The target is a DNA-binding transcriptional regulator of the LysR family, from Rhizobium.

Target sequence: MADSSLKARRLGDLRAVVFGSPAYFATYGRPEHPDDLIRHQCVLRHAEGSGETWTFRIGGRRKAVRVHGRFGSDSAAATHAAVASGLGIGLTPLWQIRSLVDEGTVEVVLEDFEDSKIPIYAVWPSGKIPLAKTRLFVNELAARLKRERL

Starting binder sequence: MAKEFKVSGFRLLKDRDIAIAIPIDFNPKDFTPKELEKLVKFLIKFIEDAFESRFDDDYDELKIKVYLEKLENGEGRIFIDLSFKKKKKKQ

Modelled complex:
Amino acid sequence: MADSSLKARRLGDLRAVVFGSPAYFATYGRPEHPDDLIRHQCVLRHAEGSGETWTFRIGGRRKAVRVHGRFGSDSAAATHAAVASGLGIGLTPLWQIRSLVDEGTVEVVLEDFEDSKIPIYAVWPSGKIPLAKTRLFVNELAARLKRERL
Amino acid sequence: MAKEFKVSGFRLLKDRDIAIAIPIDFNPKDFTPKELEKLVKFLIKFIEDAFESRFDDDYDELKIKVYLEKLENGEGRIFIDLSFKKKKKKQ
């Protein structure tokens, strides 16, 4: 088999972000560190229980933070709506709330402490030279992914 | 310049130029099936918009195929296969 290996180029990442509404932040303040979340209402990603664990990167190390709140749902859409309505701070993949962020309905916080990233690659067989047009298109995709900050 | 990447288990279909690959973990799951569908639709739209804005001329069209590769070790990959095809010229 002549094509058992691939070349890869990282184009960008999928991010999980902490977010809240401007109205919530105006009333209760913005967290500046993951440890601040203990003092906030957090919208939970589970219907049962009053708490869950969110993971952050602090000083190069992964740290689990216990968060609590009065509202939780197994539905991502329900948690997004709850955060947008000012019920608290949430954690979700950024691509799922891109429109809400672009509209100013919610704002991302704690960006410097994000832990989870799922990479997006371009891949091709190691012995092949991709066509020039294809290479130019992949470069454009990479540039757009960086601007969009998925 | 491509960065070095360990691409264990990734596959490209024969006769394809470049694919987009997203590693996923089926255990524990990174995505529910519904979330995975939404992600794929978002990425397809993103790719199509990029093509239309700068690369959609009279001579090429972009064809997109999506594959899910499941590995024996519980890892997986989404492949989004990209190919450019020549449009027919109008006489």

Every structure and outcome here comes from computational prediction, with nothing measured in an assay.

## Candidate 1: F31L/F46E

The binder bearing F31L/F46E is predicted to stick about as well as the starting design, which remains the baseline. Binder residue 31, in a loop, moves from the target's Ile118 to its Leu14 and Pro93. On the binder's helix, Phe46 lies against target Leu141, Arg144, Leu145 and Glu148. Glutamate forms a salt bridge with that arginine but sits near the like-charged Glu148, so gain and cost may cancel.

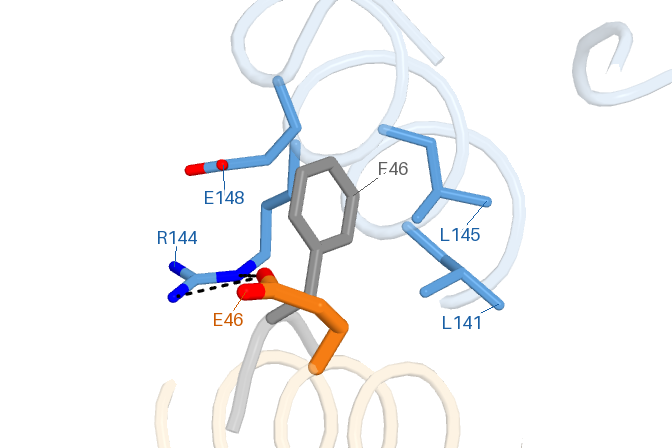
F46E beside target Leu141, Arg144, Leu145 and Glu148, with the old side chain gray, the new one orange and target residues blue. The close-ups each come from a single predicted structure, whose polar contacts are dashed; the text follows the consensus of the predictions, so the two can differ.

## Candidate 2: V7F/I20R

When V7F/I20R is introduced, the modelled complex is far weaker, with no reliable pose. In the baseline, binder Val7 touches target Leu6, and binder Ile20, on the strand that pairs with the target, rests on target Ala122. A long, charged arginine probably fits that nonpolar spot badly, although the bulkier Phe7 could contribute.

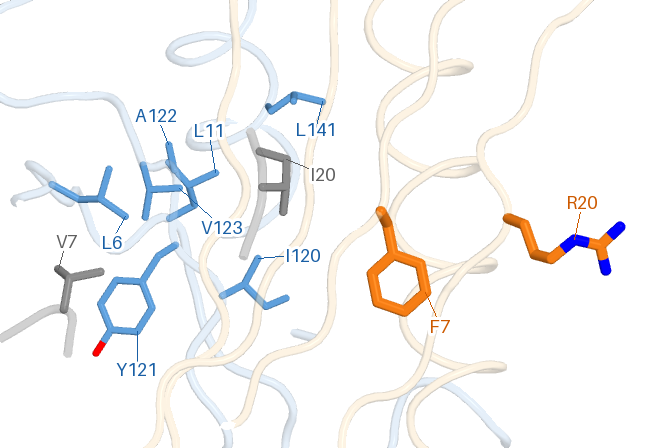
I20R and V7F laid onto the baseline pose, near target Leu6, Ala122 and Leu141.

## Candidate 3: F5L/I20Q

Introducing F5L/I20Q is expected to lower binding sharply, and again the binder cannot be placed with confidence. The mutations remove the binder's Phe5 ring from target Ala8 and Tyr121 and make position 20 polar. Both collapses involve replacing binder Ile20, which suggests a need for a hydrophobic side chain there, though neither isolates it.

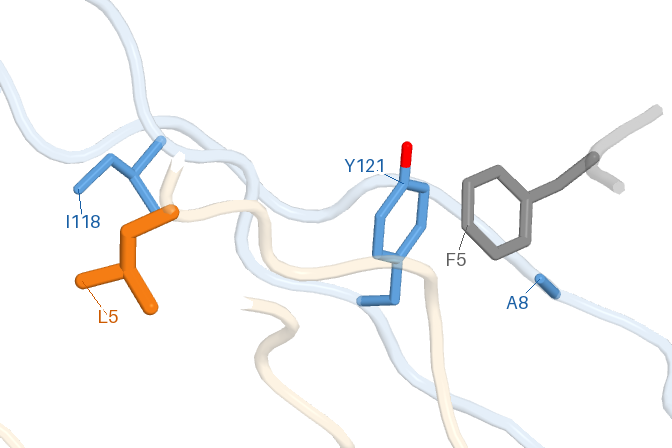
F5L laid onto the baseline pose, near target Ala8, Ile118 and Tyr121.

## Candidate 4: I18L/L62M

Variant I18L/L62M is predicted to preserve affinity, and the baseline stands. On the pairing strand, binder residue 18 trades the target's Pro130 and Thr134 for its Trp124 and Phe137, keeping Val138. Binder Met62 only grazes target Phe137, where leucine was in firm contact. Both swaps stay hydrophobic, which may be enough here.

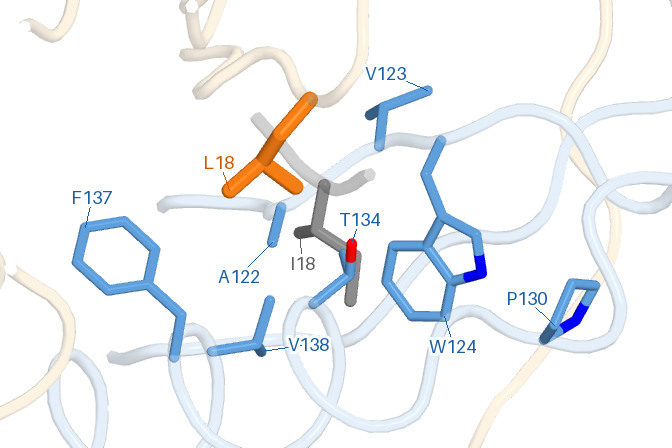
I18L among target Trp124, Pro130, Thr134, Phe137 and Val138.

## Candidate 5: D17M/A21Y

The binder bearing D17M/A21Y should, by prediction, hold the target about as well as the baseline, so neither mutation is kept. The pose shifts, and binder loop residue 17 loses its hydrogen bond to target Thr134. Binder Tyr21 retains the backbone pairing with target Tyr121 and adds side-chain contact with it, perhaps offsetting that loss.

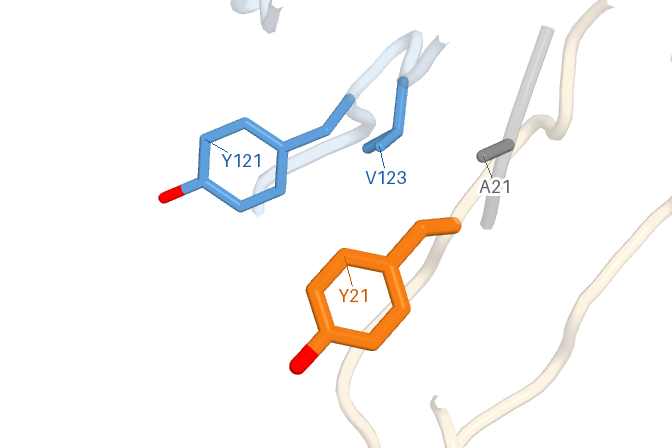
A21Y beside target Tyr121 and Val123.

## Candidate 6: P28K/K29G

When P28K/K29G is introduced, the computed complex is tighter, and this becomes the baseline. Neither original loop residue has a lasting contact with the target. Now binder Lys28 makes a backbone hydrogen bond to target Thr55 and a salt bridge with target Asp115, despite the positive target Arg62 nearby. Binder Gly29 and Asp30 form backbone hydrogen bonds to target Arg45, and binder Asp25 pairs with target Arg62. Removing proline and adding glycine plausibly frees the loop to settle onto this polar surface.

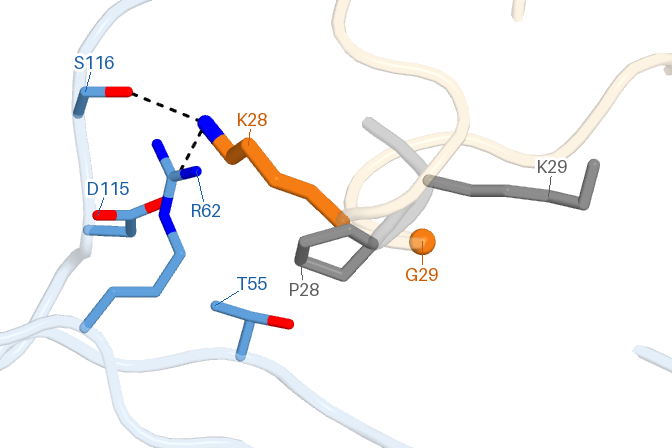
P28K and K29G near target Thr55, Arg62, Asp115 and Ser116, with the old binder laid onto the new pose.

## Candidate 7: A19D/L39Q

Introducing A19D/L39Q is predicted to lower binding, and it is dropped. Binder Asp19 keeps the backbone pairing with target Val123, but on the helix, Gln39 leaves the target's Leu14 and lies against its Trp95 and Gln96. The pose shifts, and the binder's first strand loses its pairing with target Ala8. Either new polar group may be unwelcome among these largely nonpolar neighbours.

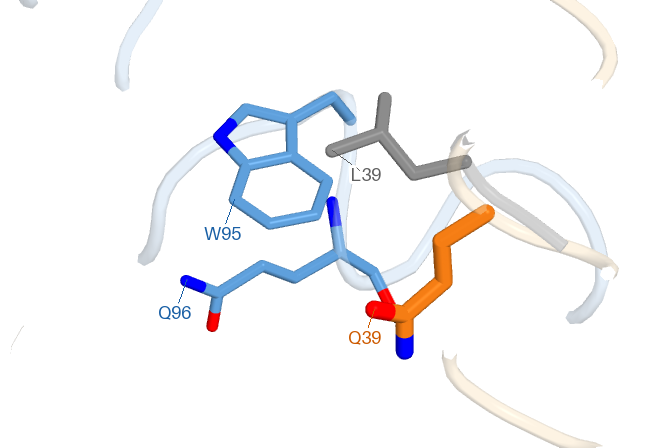
L39Q beside target Trp95 and Gln96, with the old binder laid onto the new pose.

## Candidate 8: A50G/F51L

Variant A50G/F51L is computed to be affinity-lowering and is set aside. Binder Ala50 nestles against target Phe137, Glu140 and Leu141, whereas glycine merely brushes target Arg144. Binder Leu51 actually meets target Phe137 better than phenylalanine does. The likelier cause is therefore glycine, which removes a well-placed methyl group and tends to loosen helices.

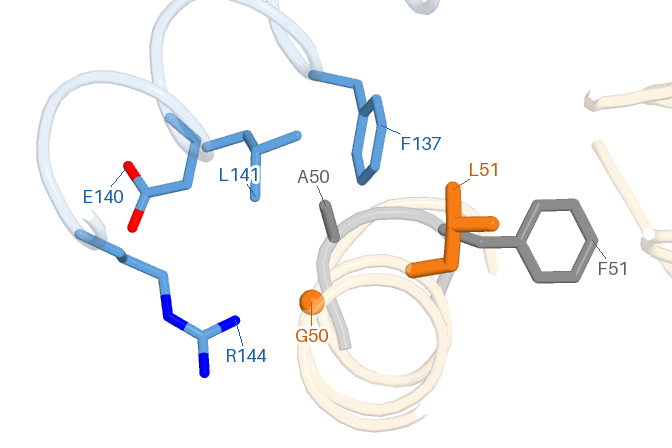
A50G and F51L facing target Phe137, Glu140, Leu141 and Arg144.

## Candidate 9: F10L/K38V

The binder bearing F10L/K38V is predicted to stick about as well as the baseline, which stays. Binder loop residue 10 lets go of target Leu6 and Val123, while Val38 on the helix keeps the target's Trp95 but loses its Gln96. Binder Lys3 and Phe5 find new contacts on target Tyr121 and Val123, respectively, which may compensate.

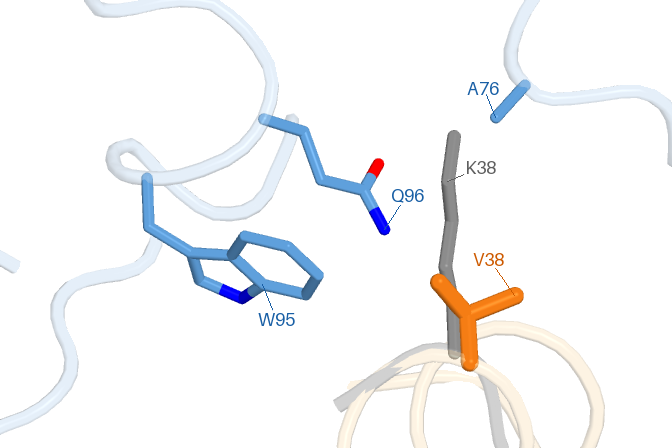
K38V near target Ala76, Trp95 and Gln96.

## Candidate 10: K34Y/F42V

When K34Y/F42V is introduced, the modelled complex is weaker, so the baseline holds. Both positions are on the binder's helix. Lys34 forms a salt bridge with target Asp74, while tyrosine finds no stable partner. Phe42 spans target Trp95, Glu148 and Leu150, while the smaller valine reaches only the tryptophan. Either loss could explain the drop.

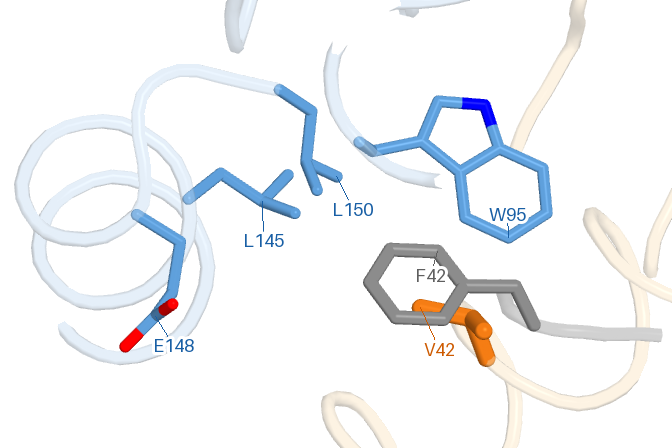
F42V near target Trp95, Leu145, Glu148 and Leu150.

## Candidate 11: F5L/F46K

Introducing F5L/F46K is expected to raise binding, and this becomes the baseline. Binder Lys46 keeps contact with target Leu145 and forms a salt bridge with target Glu148, the residue that shared its charge with the earlier Glu46. Binder residue 5 switches its backbone pairing from the target's Ala8 to its Leu6, and binder Leu13 gains target Trp124 and Pro125. Credit cannot be divided between the mutations, but F5L's presence here points further to I20Q as the trouble in candidate 3.

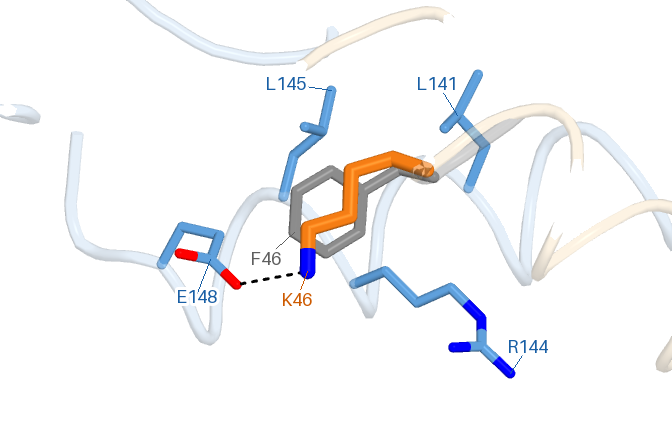
F46K beside target Leu141, Arg144, Leu145 and Glu148.

## Candidate 12: E4N/D49E

Variant E4N/D49E is predicted to be affinity-preserving and is not carried forward. On the binder's first strand, Asn4 gives up the hydrogen bond that glutamate makes to target Ser5. On its helix, the longer Glu49 turns a simple contact with target Arg144 into a salt bridge. The two may roughly balance.

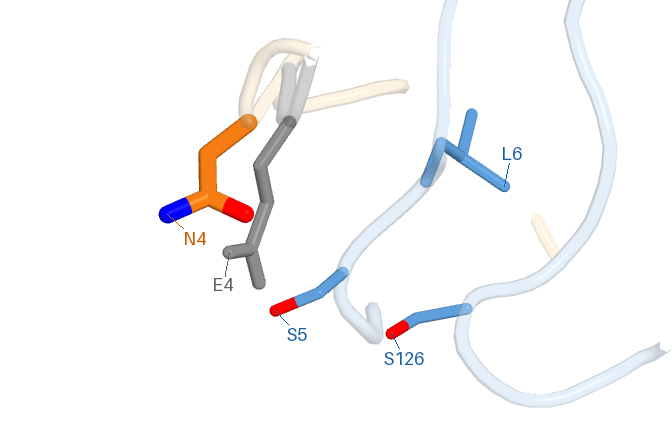
E4N near target Ser5, Leu6 and Ser126.

## Candidate 13: G29H/D49E

The binder bearing G29H/D49E is computed to stick about as well as the baseline, which is retained. Binder His29 keeps the backbone hydrogen bond to target Arg45 and adds contact with target Thr53, so glycine seems not to be essential. Binder Glu49 again pairs with target Arg144 without net benefit, and again binder Leu13 loses target Trp124 and Pro125.

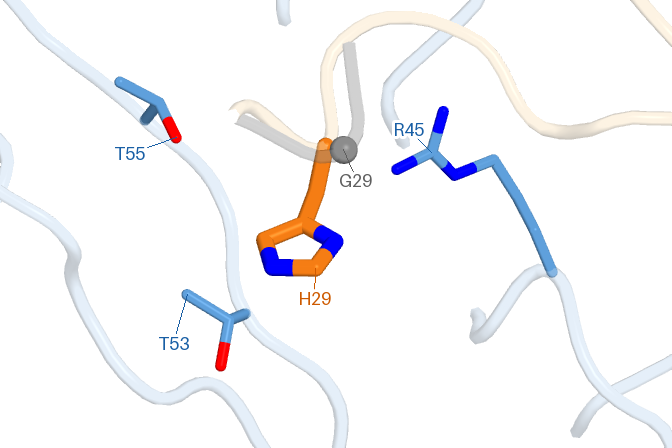
G29H near target Arg45, Thr53 and Thr55.

## Candidate 14: K28D/E35M

When K28D/E35M is introduced, the predicted complex is weaker, and it is discarded. Binder Asp28 loses the lysine's bonds to target Thr55 and Asp115, plausibly repelled by the latter. On the helix, binder Met35 still touches target Pro93 but cannot replace glutamate's salt bridge with target Arg45. Binder Asp30 picks up that charge pairing, yet the loop's backbone hydrogen bonds to the arginine disappear.

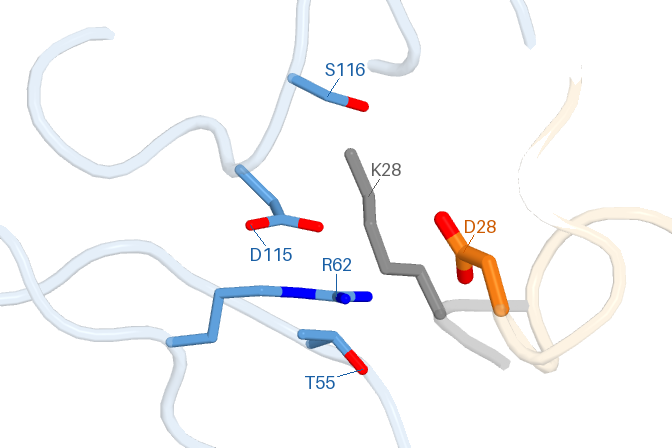
K28D near target Thr55, Arg62, Asp115 and Ser116.

## Candidate 15: A19L/G29H

Introducing A19L/G29H is predicted to lower binding, leaving the baseline in place. Binder Leu19 still pairs with the backbone of target Val123, but its neighbours Ile20 and Ala21 lose contact with target Leu141 and Val123, respectively. Binder His29 now hardly reaches target Arg45. Since G29H was tolerated before, suspicion falls on position 19, where both larger replacements, aspartate and leucine, accompany a decline.

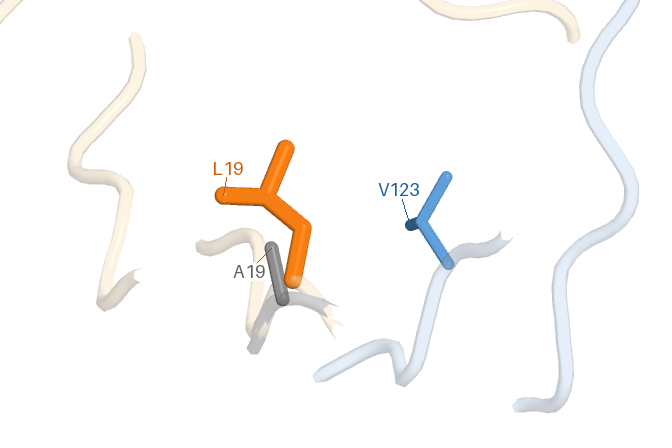
A19L beside target Val123.

## Candidate 16: I47K/R54I

Variant I47K/R54I is computed to be strongly affinity-lowering and is rejected. On the binder's helix, Lys47 occupies isoleucine's place against target Phe137 and Leu141, putting a charge on a hydrophobic patch. Binder Ile54 loses both arginine's salt bridge with target Glu140 and its contact with target Phe137. Each swap looks chemically mismatched, and their effects cannot be separated.

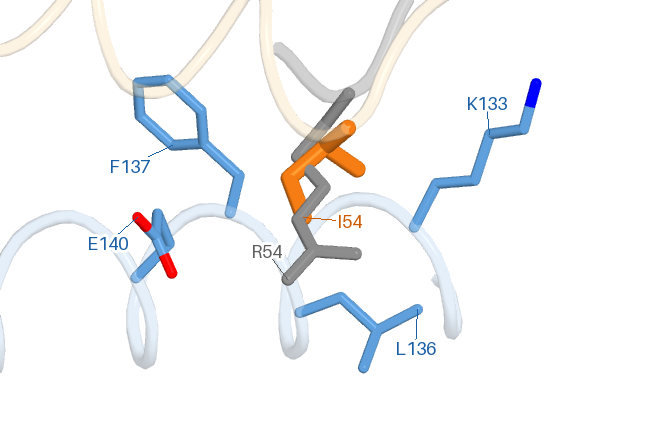
R54I near target Lys133, Leu136, Phe137 and Glu140.

## Candidate 17: P23K/F84Y

The binder bearing P23K/F84Y is predicted to stick worse than the baseline and is not kept. On the pairing strand, binder Pro23 sits against target Pro119 and Tyr121, whereas lysine only skims the surface. On the binder's last strand, Tyr84 gains a hydrogen bond to target Thr134 and touches target Lys133, but leaves target Phe137. The new bond apparently does not repay the lost nonpolar packing.

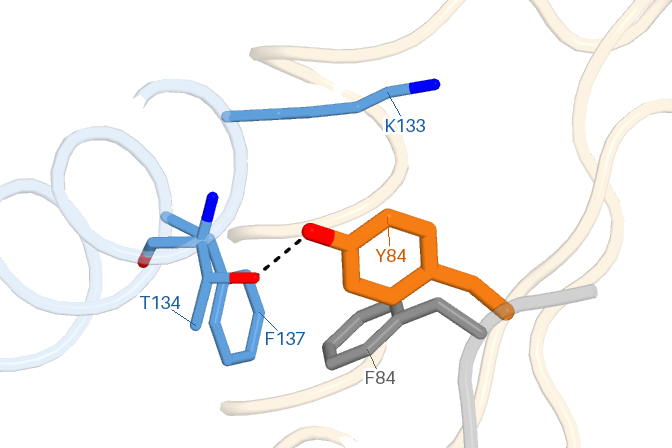
F84Y near target Lys133, Thr134 and Phe137.

## The final design

The best design overall is candidate 11, carrying F5L/P28K/K29G/F46K. It is predicted to bind far better than the start, with a confidently modelled interface.

Final binder sequence: MAKELKVSGFRLLKDRDIAIAIPIDFNKGDFTPKELEKLVKFLIKKIEDAFESRFDDDYDELKIKVYLEKLENGEGRIFIDLSFKKKKKKQ

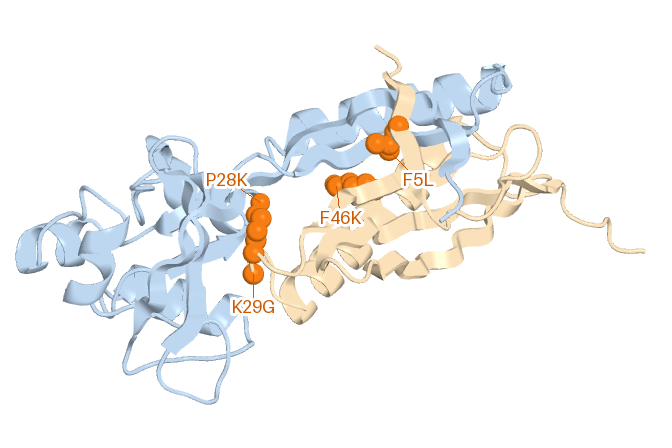
The whole final complex, with the target pale blue, the binder pale orange and side chains that differ from the start as orange spheres.

## What the target wants

Because mutations came in pairs, preferences at single positions are inferences. The predictions favor a binder strand that pairs with the target from Tyr121 to Val123, with a small alanine at binder position 19, a hydrophobic isoleucine at 20 and proline at 23. They also favor nonpolar cover on two target patches: binder Leu39 and Phe42 over Trp95, and binder Ile47, Ala50 and Phe84 around Phe137.

Beside these patches, the predictions favor complementary charges. Binder Lys28, Lys34, Lys46 and Arg54 meet target Asp115, Asp74, Glu148 and Glu140, respectively, while binder Glu35 meets target Arg45. The loop at binder positions 28 to 30 does best when its backbone can hydrogen-bond to target Thr55 and Arg45.

They disfavor polar or charged side chains at binder positions 20, 39 and 47, larger ones at 19, smaller ones at 42 and 50, and an acid at 28. An extra salt bridge from binder position 49 brings no predicted gain in the combinations tried.